# Side-chain swaps in a nanobody against the F1 operon positive regulatory protein

The target is the HTH araC/xylS-type domain of the F1 operon positive regulatory protein from Yersinia pestis.

Target sequence: NSIIQYIEENLESKFINIDCLVLYSGFSRRYLQISFKEYVGMPIGTYIRVRRASRAAALLRLTRLTIIEISAKLFYDSQQTFTREFKKIFGYTPRQYRMI

Starting nanobody (VHH), numbered sequentially along the chain: EVQLVESGGGVVQPGGSLRLSCAASGFTVSSSAMYWYRQAAGIERELIASIALFGSTYYVDSVKGRFTISRDNSENTMYLQMNSLRAEDTGLYYCAKSKVLAPPPGGPPRENLYWGQGTLVTVSS

The predicted pose of the binder on its target:
């Protein structure tokens, strides 16, 4: 699916949200939300948040980047936002996750 | 309300097989990361198998190749197929469901799990 590939290819290039996908695809916001949920089985906004956090998890394990650097690289508003969102999705803070 | 009810435990000889079931209510098994833990006497519960939100599975080395975790959406049930059982597999087996969306294969912190009551597996000659 081109939407999924676009998301994966751009997580580190720019801030990805549903508005980006509307512009990229030419589909309406409503159509994207409905069709993506039918196809993928989860809301598109949730999918984006999970994939961004998953890319952060990979960076935590594969690099020595600091928490601040990773949050900036993936376009979180702040390190605090990154830490909160990451823990919400994985159950661990980024620092904890790096140590397990 | 989330509930998990394990069944299928029993007494079996070494080399034998058992299939454990975890009947779920209050959520859909395919929409959650789920786990099997076991607890031998005098030891803390330990993770043995997991199935992630998107279906990938993880096994600890001691059970890899012998145990298989799976889910059946139509029965809203998770299973653990246990083959080639050994005496060291004796213990209480718990299923667990993650409270968080995408925990790692080793599971979230224990406070972020819902637990079943456990089912006893005894492997003895």

All structures and outcomes here are computed predictions, with no experiment to confirm them.

## Mutant 1: L101Y

The predicted change in binding for L101Y is a decrease. In the starting design, which is the current lead, Leu101 in CDR3 rests against Val50 on a target helix. With tyrosine there, the nanobody can no longer be placed reliably on the target. A larger, flatter side chain may suit this aliphatic spot less well than leucine does.

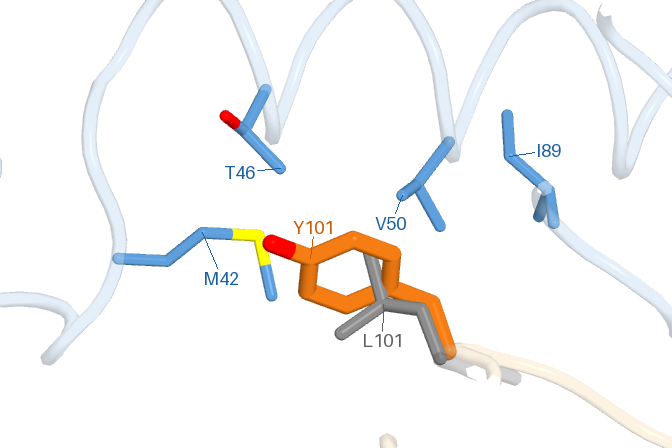
L101Y near target Met42, Thr46, Val50 and Ile89, with the old side chain in gray, the new one in orange and target residues in blue. The close-ups each come from a single predicted structure, whose polar contacts are dashed; some don't hold up in repeat predictions, and the text doesn't count them.

## Mutant 2: P104V

For this binder, P104V is predicted to hinder binding. Pro104 in CDR3 lies against target Tyr92 and Tyr97, a familiar pairing of proline with aromatic rings. The valine mutant gives no trustworthy complex. Valine is also nonpolar, so what it lacks is probably proline's ring shape or its restraint on the backbone.

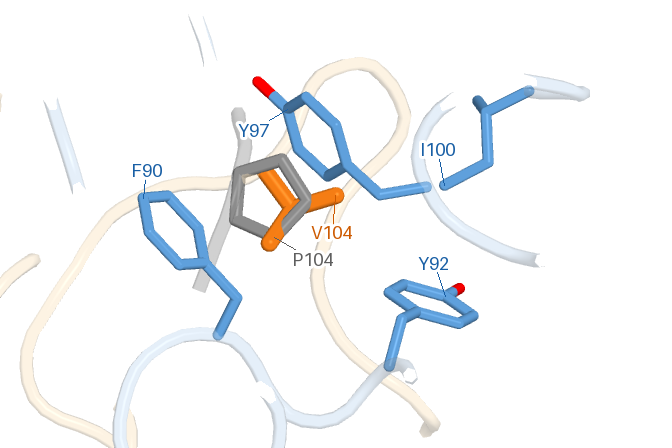
P104V beside target Phe90, Tyr92, Tyr97 and Ile100.

## Mutant 3: V100F

Against this target, V100F is computed to be unfavorable. Val100 in CDR3 covers target Ile89, Phe90 and Gly91, where a helix runs into a loop. Phenylalanine offers more nonpolar surface, but the mutant's position on the target is uncertain, so the contacts cannot tell us why it fares worse.

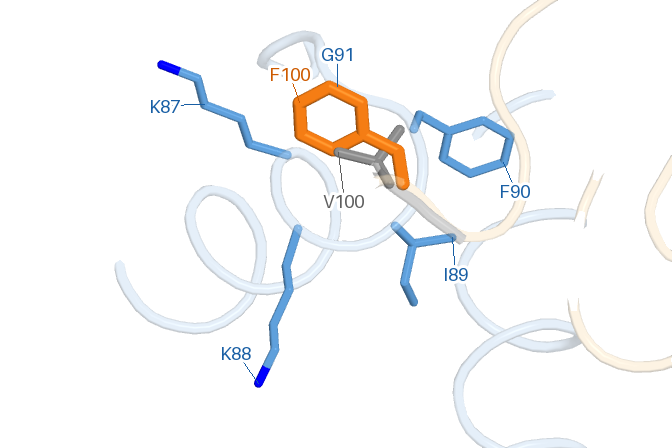
V100F with the target stretch from Lys87 to Gly91.

## Mutant 4: L101D

With L101D, predicted binding goes down. The swap puts a short, charged side chain where the binder's leucine meets target Val50, and no dependable binding mode emerges. A carboxylate is costly to strip of water, and a valine offers it nothing in return, which is a plausible reason for the drop.

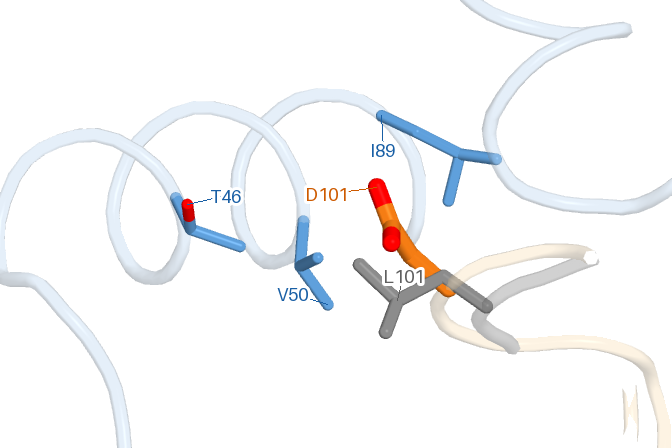
L101D near target Thr46, Val50 and Ile89.

## Mutant 5: S31V+A52S+V100Y

In this nanobody, S31V+A52S+V100Y is expected to hinder binding. Ser31 in CDR1 and Ala52 in CDR2 have no consistent contact with the target, while Val100 in CDR3 lies on target Ile89, Phe90 and Gly91. The mutant's placement is too uncertain to read, and the loss cannot be assigned to any one swap.

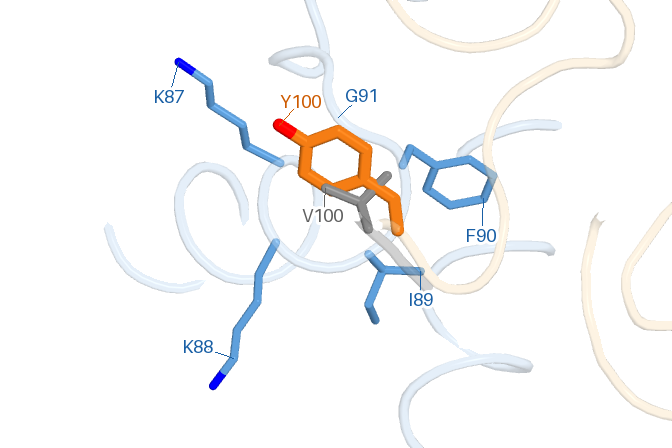
The V100Y swap alongside target Lys87, Lys88, Ile89, Phe90 and Gly91.

## Mutant 6: A102V+G107K+P109L

The prediction for A102V+G107K+P109L on this target is unfavorable. All three CDR3 residues have partners in the current lead. Ala102 makes a backbone-to-backbone hydrogen bond with target Ile89, the Gly107 backbone bonds to target Tyr92, and Pro109 leans on target Gly91 and Tyr92.

The mutant has no reliable docking. Replacing a glycine and a proline while adding a branched valine could reshape the loop, but the effects are not separated.

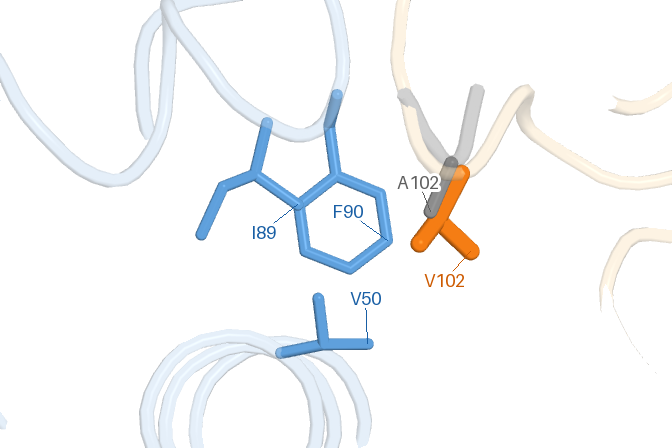
The A102V swap near target Val50, Ile89 and Phe90.

## Mutant 7: L101F

The computed effect of L101F is a decrease in binding. Once more, the contact between binder Leu101 and target Val50 gives way to an ill-defined complex. Phenylalanine lacks tyrosine's hydroxyl and still loses, which suggests that the bulk or shape of the ring is the trouble in both cases.

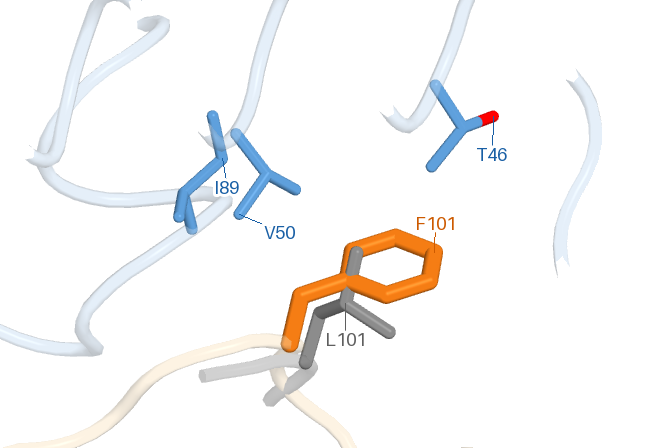
L101F with target Thr46, Val50 and Ile89.

## Mutant 8: S98G+P103A+P109N

For this binder, S98G+P103A+P109N hinders predicted binding. Within CDR3, Ser98 has no regular target partner, Pro103 only grazes target Ile89 and Phe90, and Pro109 sits against target Gly91 and Tyr92. The mutant cannot be positioned with confidence. Removing two prolines and adding a glycine may loosen the loop too much, though that is no verdict on any swap alone.

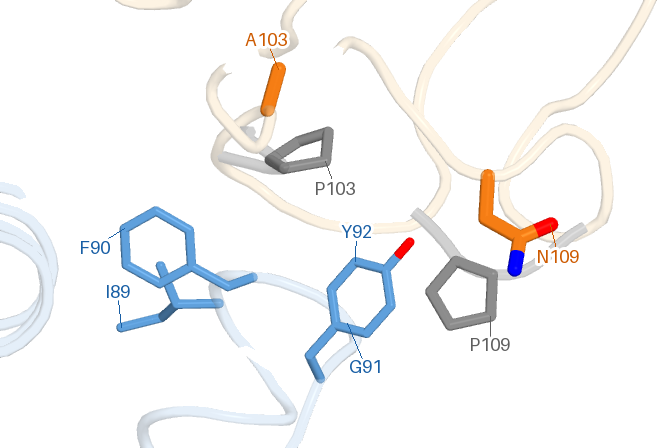
P109N and P103A beside target Ile89, Phe90, Gly91 and Tyr92.

## Mutant 9: P104W

At this interface, P104W is modelled as unfavorable. The compact binder proline against target Tyr92 and Tyr97 becomes the largest side chain available, and no convincing complex results. With valine and tryptophan both losing, proline's geometry seems to matter more here than the amount of nonpolar surface.

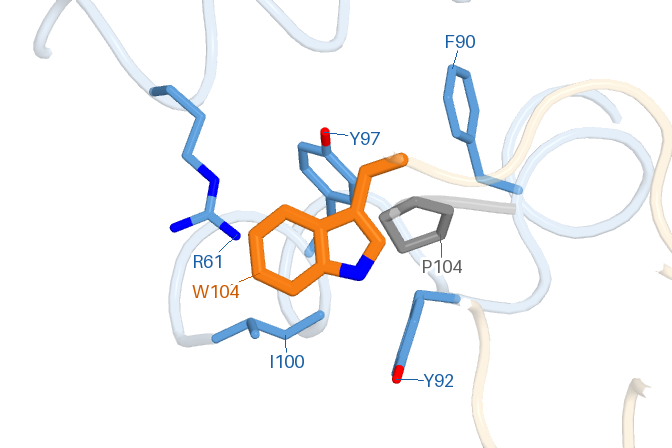
P104W among target Arg61, Phe90, Tyr92, Tyr97 and Ile100.

## Mutant 10: A52S

For A52S, the predicted change in binding is essentially none. Neither alanine nor serine at this CDR2 position holds a contact with the target. Binder Leu101 loses its contact with target Val50, at no evident net cost. The swap is set aside, and the starting design remains the current lead.

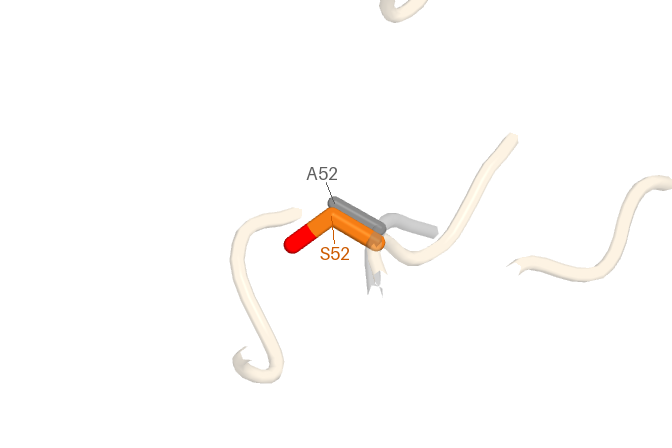
A52S, with no target residue close enough to be drawn.

## Mutant 11: S31V+V100Y+P103G

In this nanobody, S31V+V100Y+P103G is predicted to help binding greatly. Val31 in CDR1 now meets Met42 in a target loop, a nonpolar pairing that serine did not make. In CDR3, Tyr100 lies on target Phe90 and Gly91, without valine's contact to Ile89. Gly103 just brushes target Phe90, where proline grazed both Ile89 and Phe90.

The rest of the interface shifts too. In CDR2, Leu53 gains target Val50, and Phe54 moves from target Met42 to Arg51. In CDR3, Leu101 gains target Ile89, Gly107 loses its hydrogen bond to target Tyr92, and Pro109 leaves target Gly91.

Mutant 5 also carries S31V+V100Y and loses, so the glycine may let the loop settle in a way that accommodates them. All three swaps go forward in what is now the current lead.

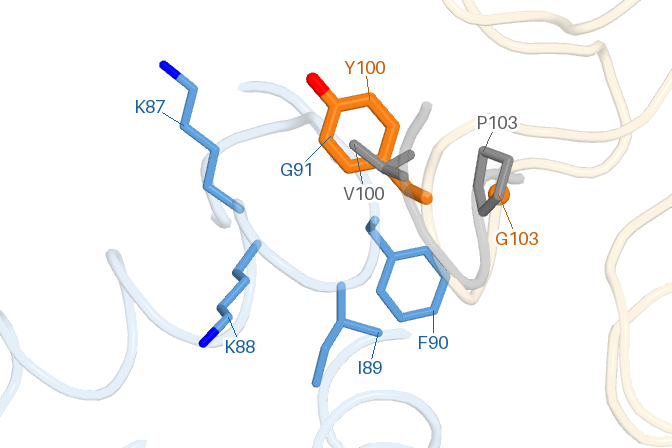
V100Y and P103G with target Lys87, Lys88, Ile89, Phe90 and Gly91.

## Mutant 12: P104L

Against this target, P104L is computed to be strongly unfavorable. Binder Pro104 contacts target Tyr92, Tyr97 and Ile100. Leucine keeps Tyr97 but trades the others for target Phe86 and Phe90. Binder Leu101 and Ala102 pick up target Thr46 and Val50 respectively, and binder Gly107 regains its bond to target Tyr92.

These additions do not compensate. As with valine and tryptophan, the likely cost is the loss of proline's fit against the tyrosines or of its hold on the loop.

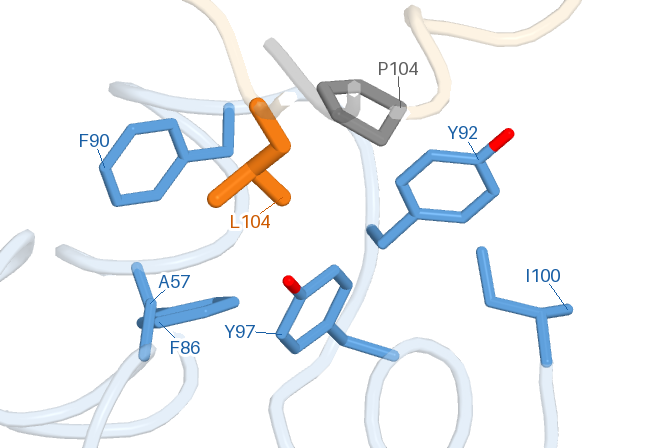
P104L among target Ala57, Phe86, Phe90, Tyr92, Tyr97 and Ile100.

## Mutant 13: A52S

On the current lead, the predicted change in binding for A52S is an increase. Binder residue 52 has no lasting target contact before or after, so the contacts do not explain the gain. Serine might steady CDR2 next to Leu53 and Phe54. The swap, neutral in the starting design, now joins the current lead.

This sequence differs from mutant 5 only by P103G, so in this background the glycine makes a large predicted difference.

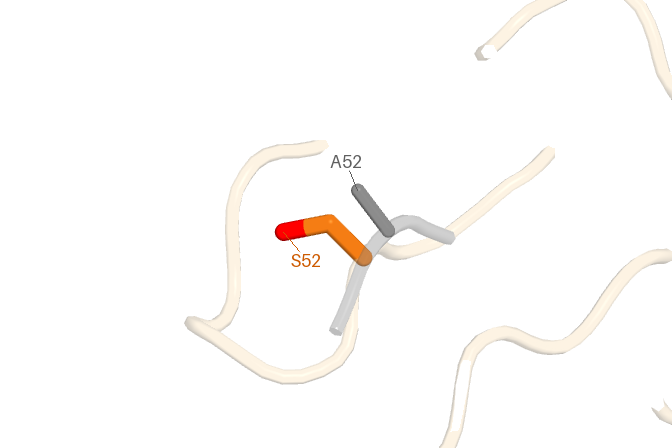
The A52S swap in the binder, with no target residue near enough to show.

## Mutant 14: V31L+Y100V+L101F

For this binder, V31L+Y100V+L101F is expected to hinder binding severely. In the current lead, Val31 touches target Val40 and Met42, and Tyr100 covers target Ile89, Phe90 and Gly91. Binder Leu101 lies against target Val50 and Ile89 and shares a backbone hydrogen bond with the latter.

With all three changed, no credible placement remains. L101F already loses on its own in the starting design, making it a suspect, but its share here is unknown.

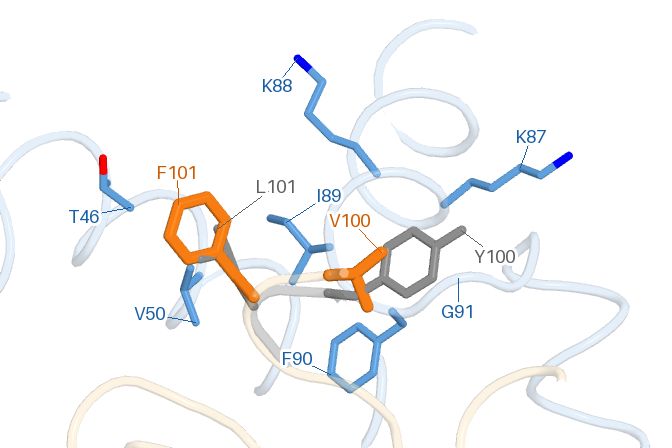
Y100V and L101F near target Thr46, Val50 and Lys87 through Gly91.

## Mutant 15: R110P

The prediction for R110P on this target is slightly favorable. Neither arginine nor proline at this CDR3 position engages the target consistently, and neighboring Pro109 loses its contact with target Tyr92. The contacts do not account for the small gain, although proline may usefully stiffen the loop. R110P is kept in the current lead.

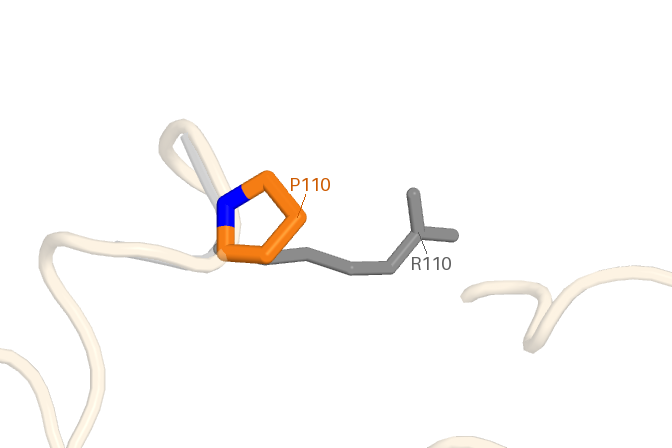
R110P, with no target residue within drawing distance.

## Mutant 16: Y100L

The computed effect of Y100L is a large decrease in binding. Leucine keeps target Ile89 and Phe90 but does not reach Gly91 as tyrosine does. Next door, binder Leu101 loses its backbone hydrogen bond to target Ile89, and Ala102 comes off target Phe90. Binder Phe54 also leaves target Ser54.

New contacts from binder Val31, Leu53 and Leu101 to target Gly41, Met42 and Thr46, respectively, do not make up for this. In this version of the loop, tyrosine appears to hold the adjacent backbone in register with the end of the target helix.

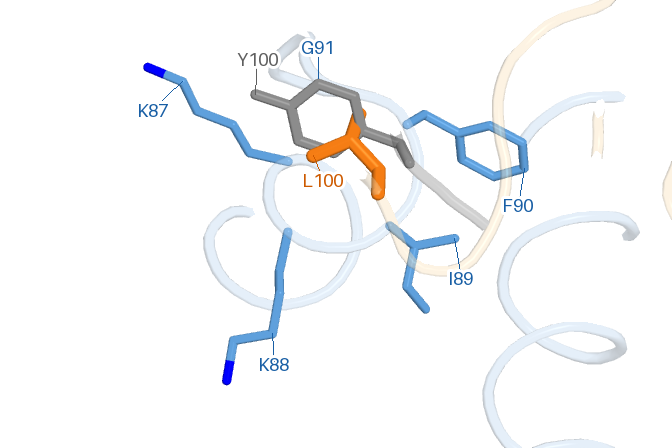
Y100L beside the target segment from Lys87 to Gly91.

## Mutant 17: G107F

In this nanobody, G107F is predicted to hinder binding greatly. Gly107 in CDR3 only skims target Tyr92, and phenylalanine finds no stable partner. Binder Phe54, Tyr100 and Pro104 lose target Ser54, Ile89 and Ile100, respectively, while binder Val31, Leu53 and Pro105 gain target Gly41, Met42 and Arg61. Such widespread changes suggest that glycine permits a turn in the loop that a bulky residue disturbs. The current lead stands.

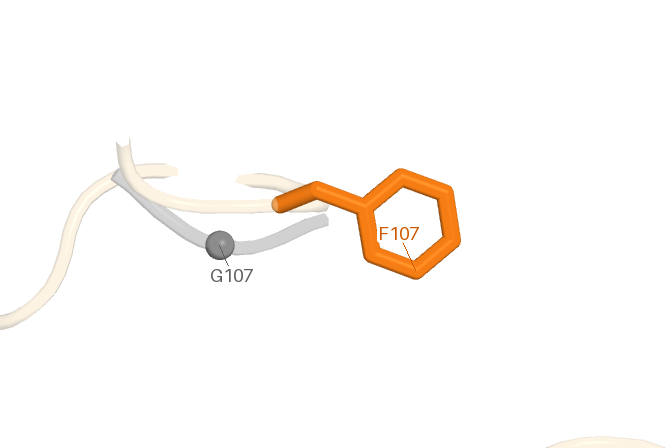
G107F, with no target residue close enough to appear.

## The final design and what the target wants

The best design overall is mutant 15, which carries S31V+A52S+V100Y+P103G+R110P. Its predicted binding is far better than that of the start, and its interface is modelled with moderate confidence.

Final sequence: EVQLVESGGGVVQPGGSLRLSCAASGFTVSVSAMYWYRQAAGIERELIASISLFGSTYYVDSVKGRFTISRDNSENTMYLQMNSLRAEDTGLYYCAKSKYLAGPPGGPPPENLYWGQGTLVTVSS

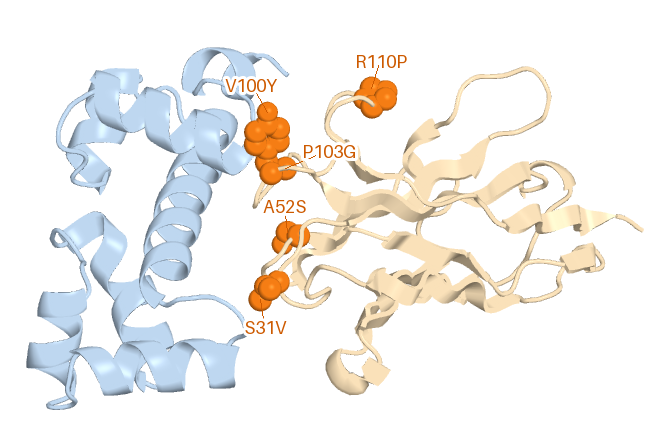
The whole final complex, with the target in pale blue, the binder in pale orange and the side chains that differ from the start as orange spheres.

The predictions favor a largely nonpolar interface, anchored by CDR3 at the end of the target helix bearing Ile89 and Phe90. In the final loop, binder position 100 does much better with tyrosine, which spans target Ile89 to Gly91, than with leucine. Position 101 prefers leucine, against target Val50 and Ile89, to an aromatic or acidic residue. The backbones of binder Leu101 and Ala102 both hydrogen-bond to target Ile89, and Ala102 also touches target Phe90. Position 104 favors proline against target Tyr92, Tyr97 and Ile100, with valine, leucine and tryptophan all doing worse.

The other loops add nonpolar support. Binder Val31 meets target Met42, Leu53 meets target Val50, and Phe54 lies along target Tyr47, Val50, Arg51 and Ser54, though none of these three binder positions is varied alone.

The predictions also favor residues that make little or no contact: glycine at binder positions 103 and 107, serine at 52 in the improved background and, slightly, proline at 110. They argue against adding bulk at 101, 104 or 107, and against accepting new contacts at the expense of the CDR3 fit along target Ile89 to Tyr92.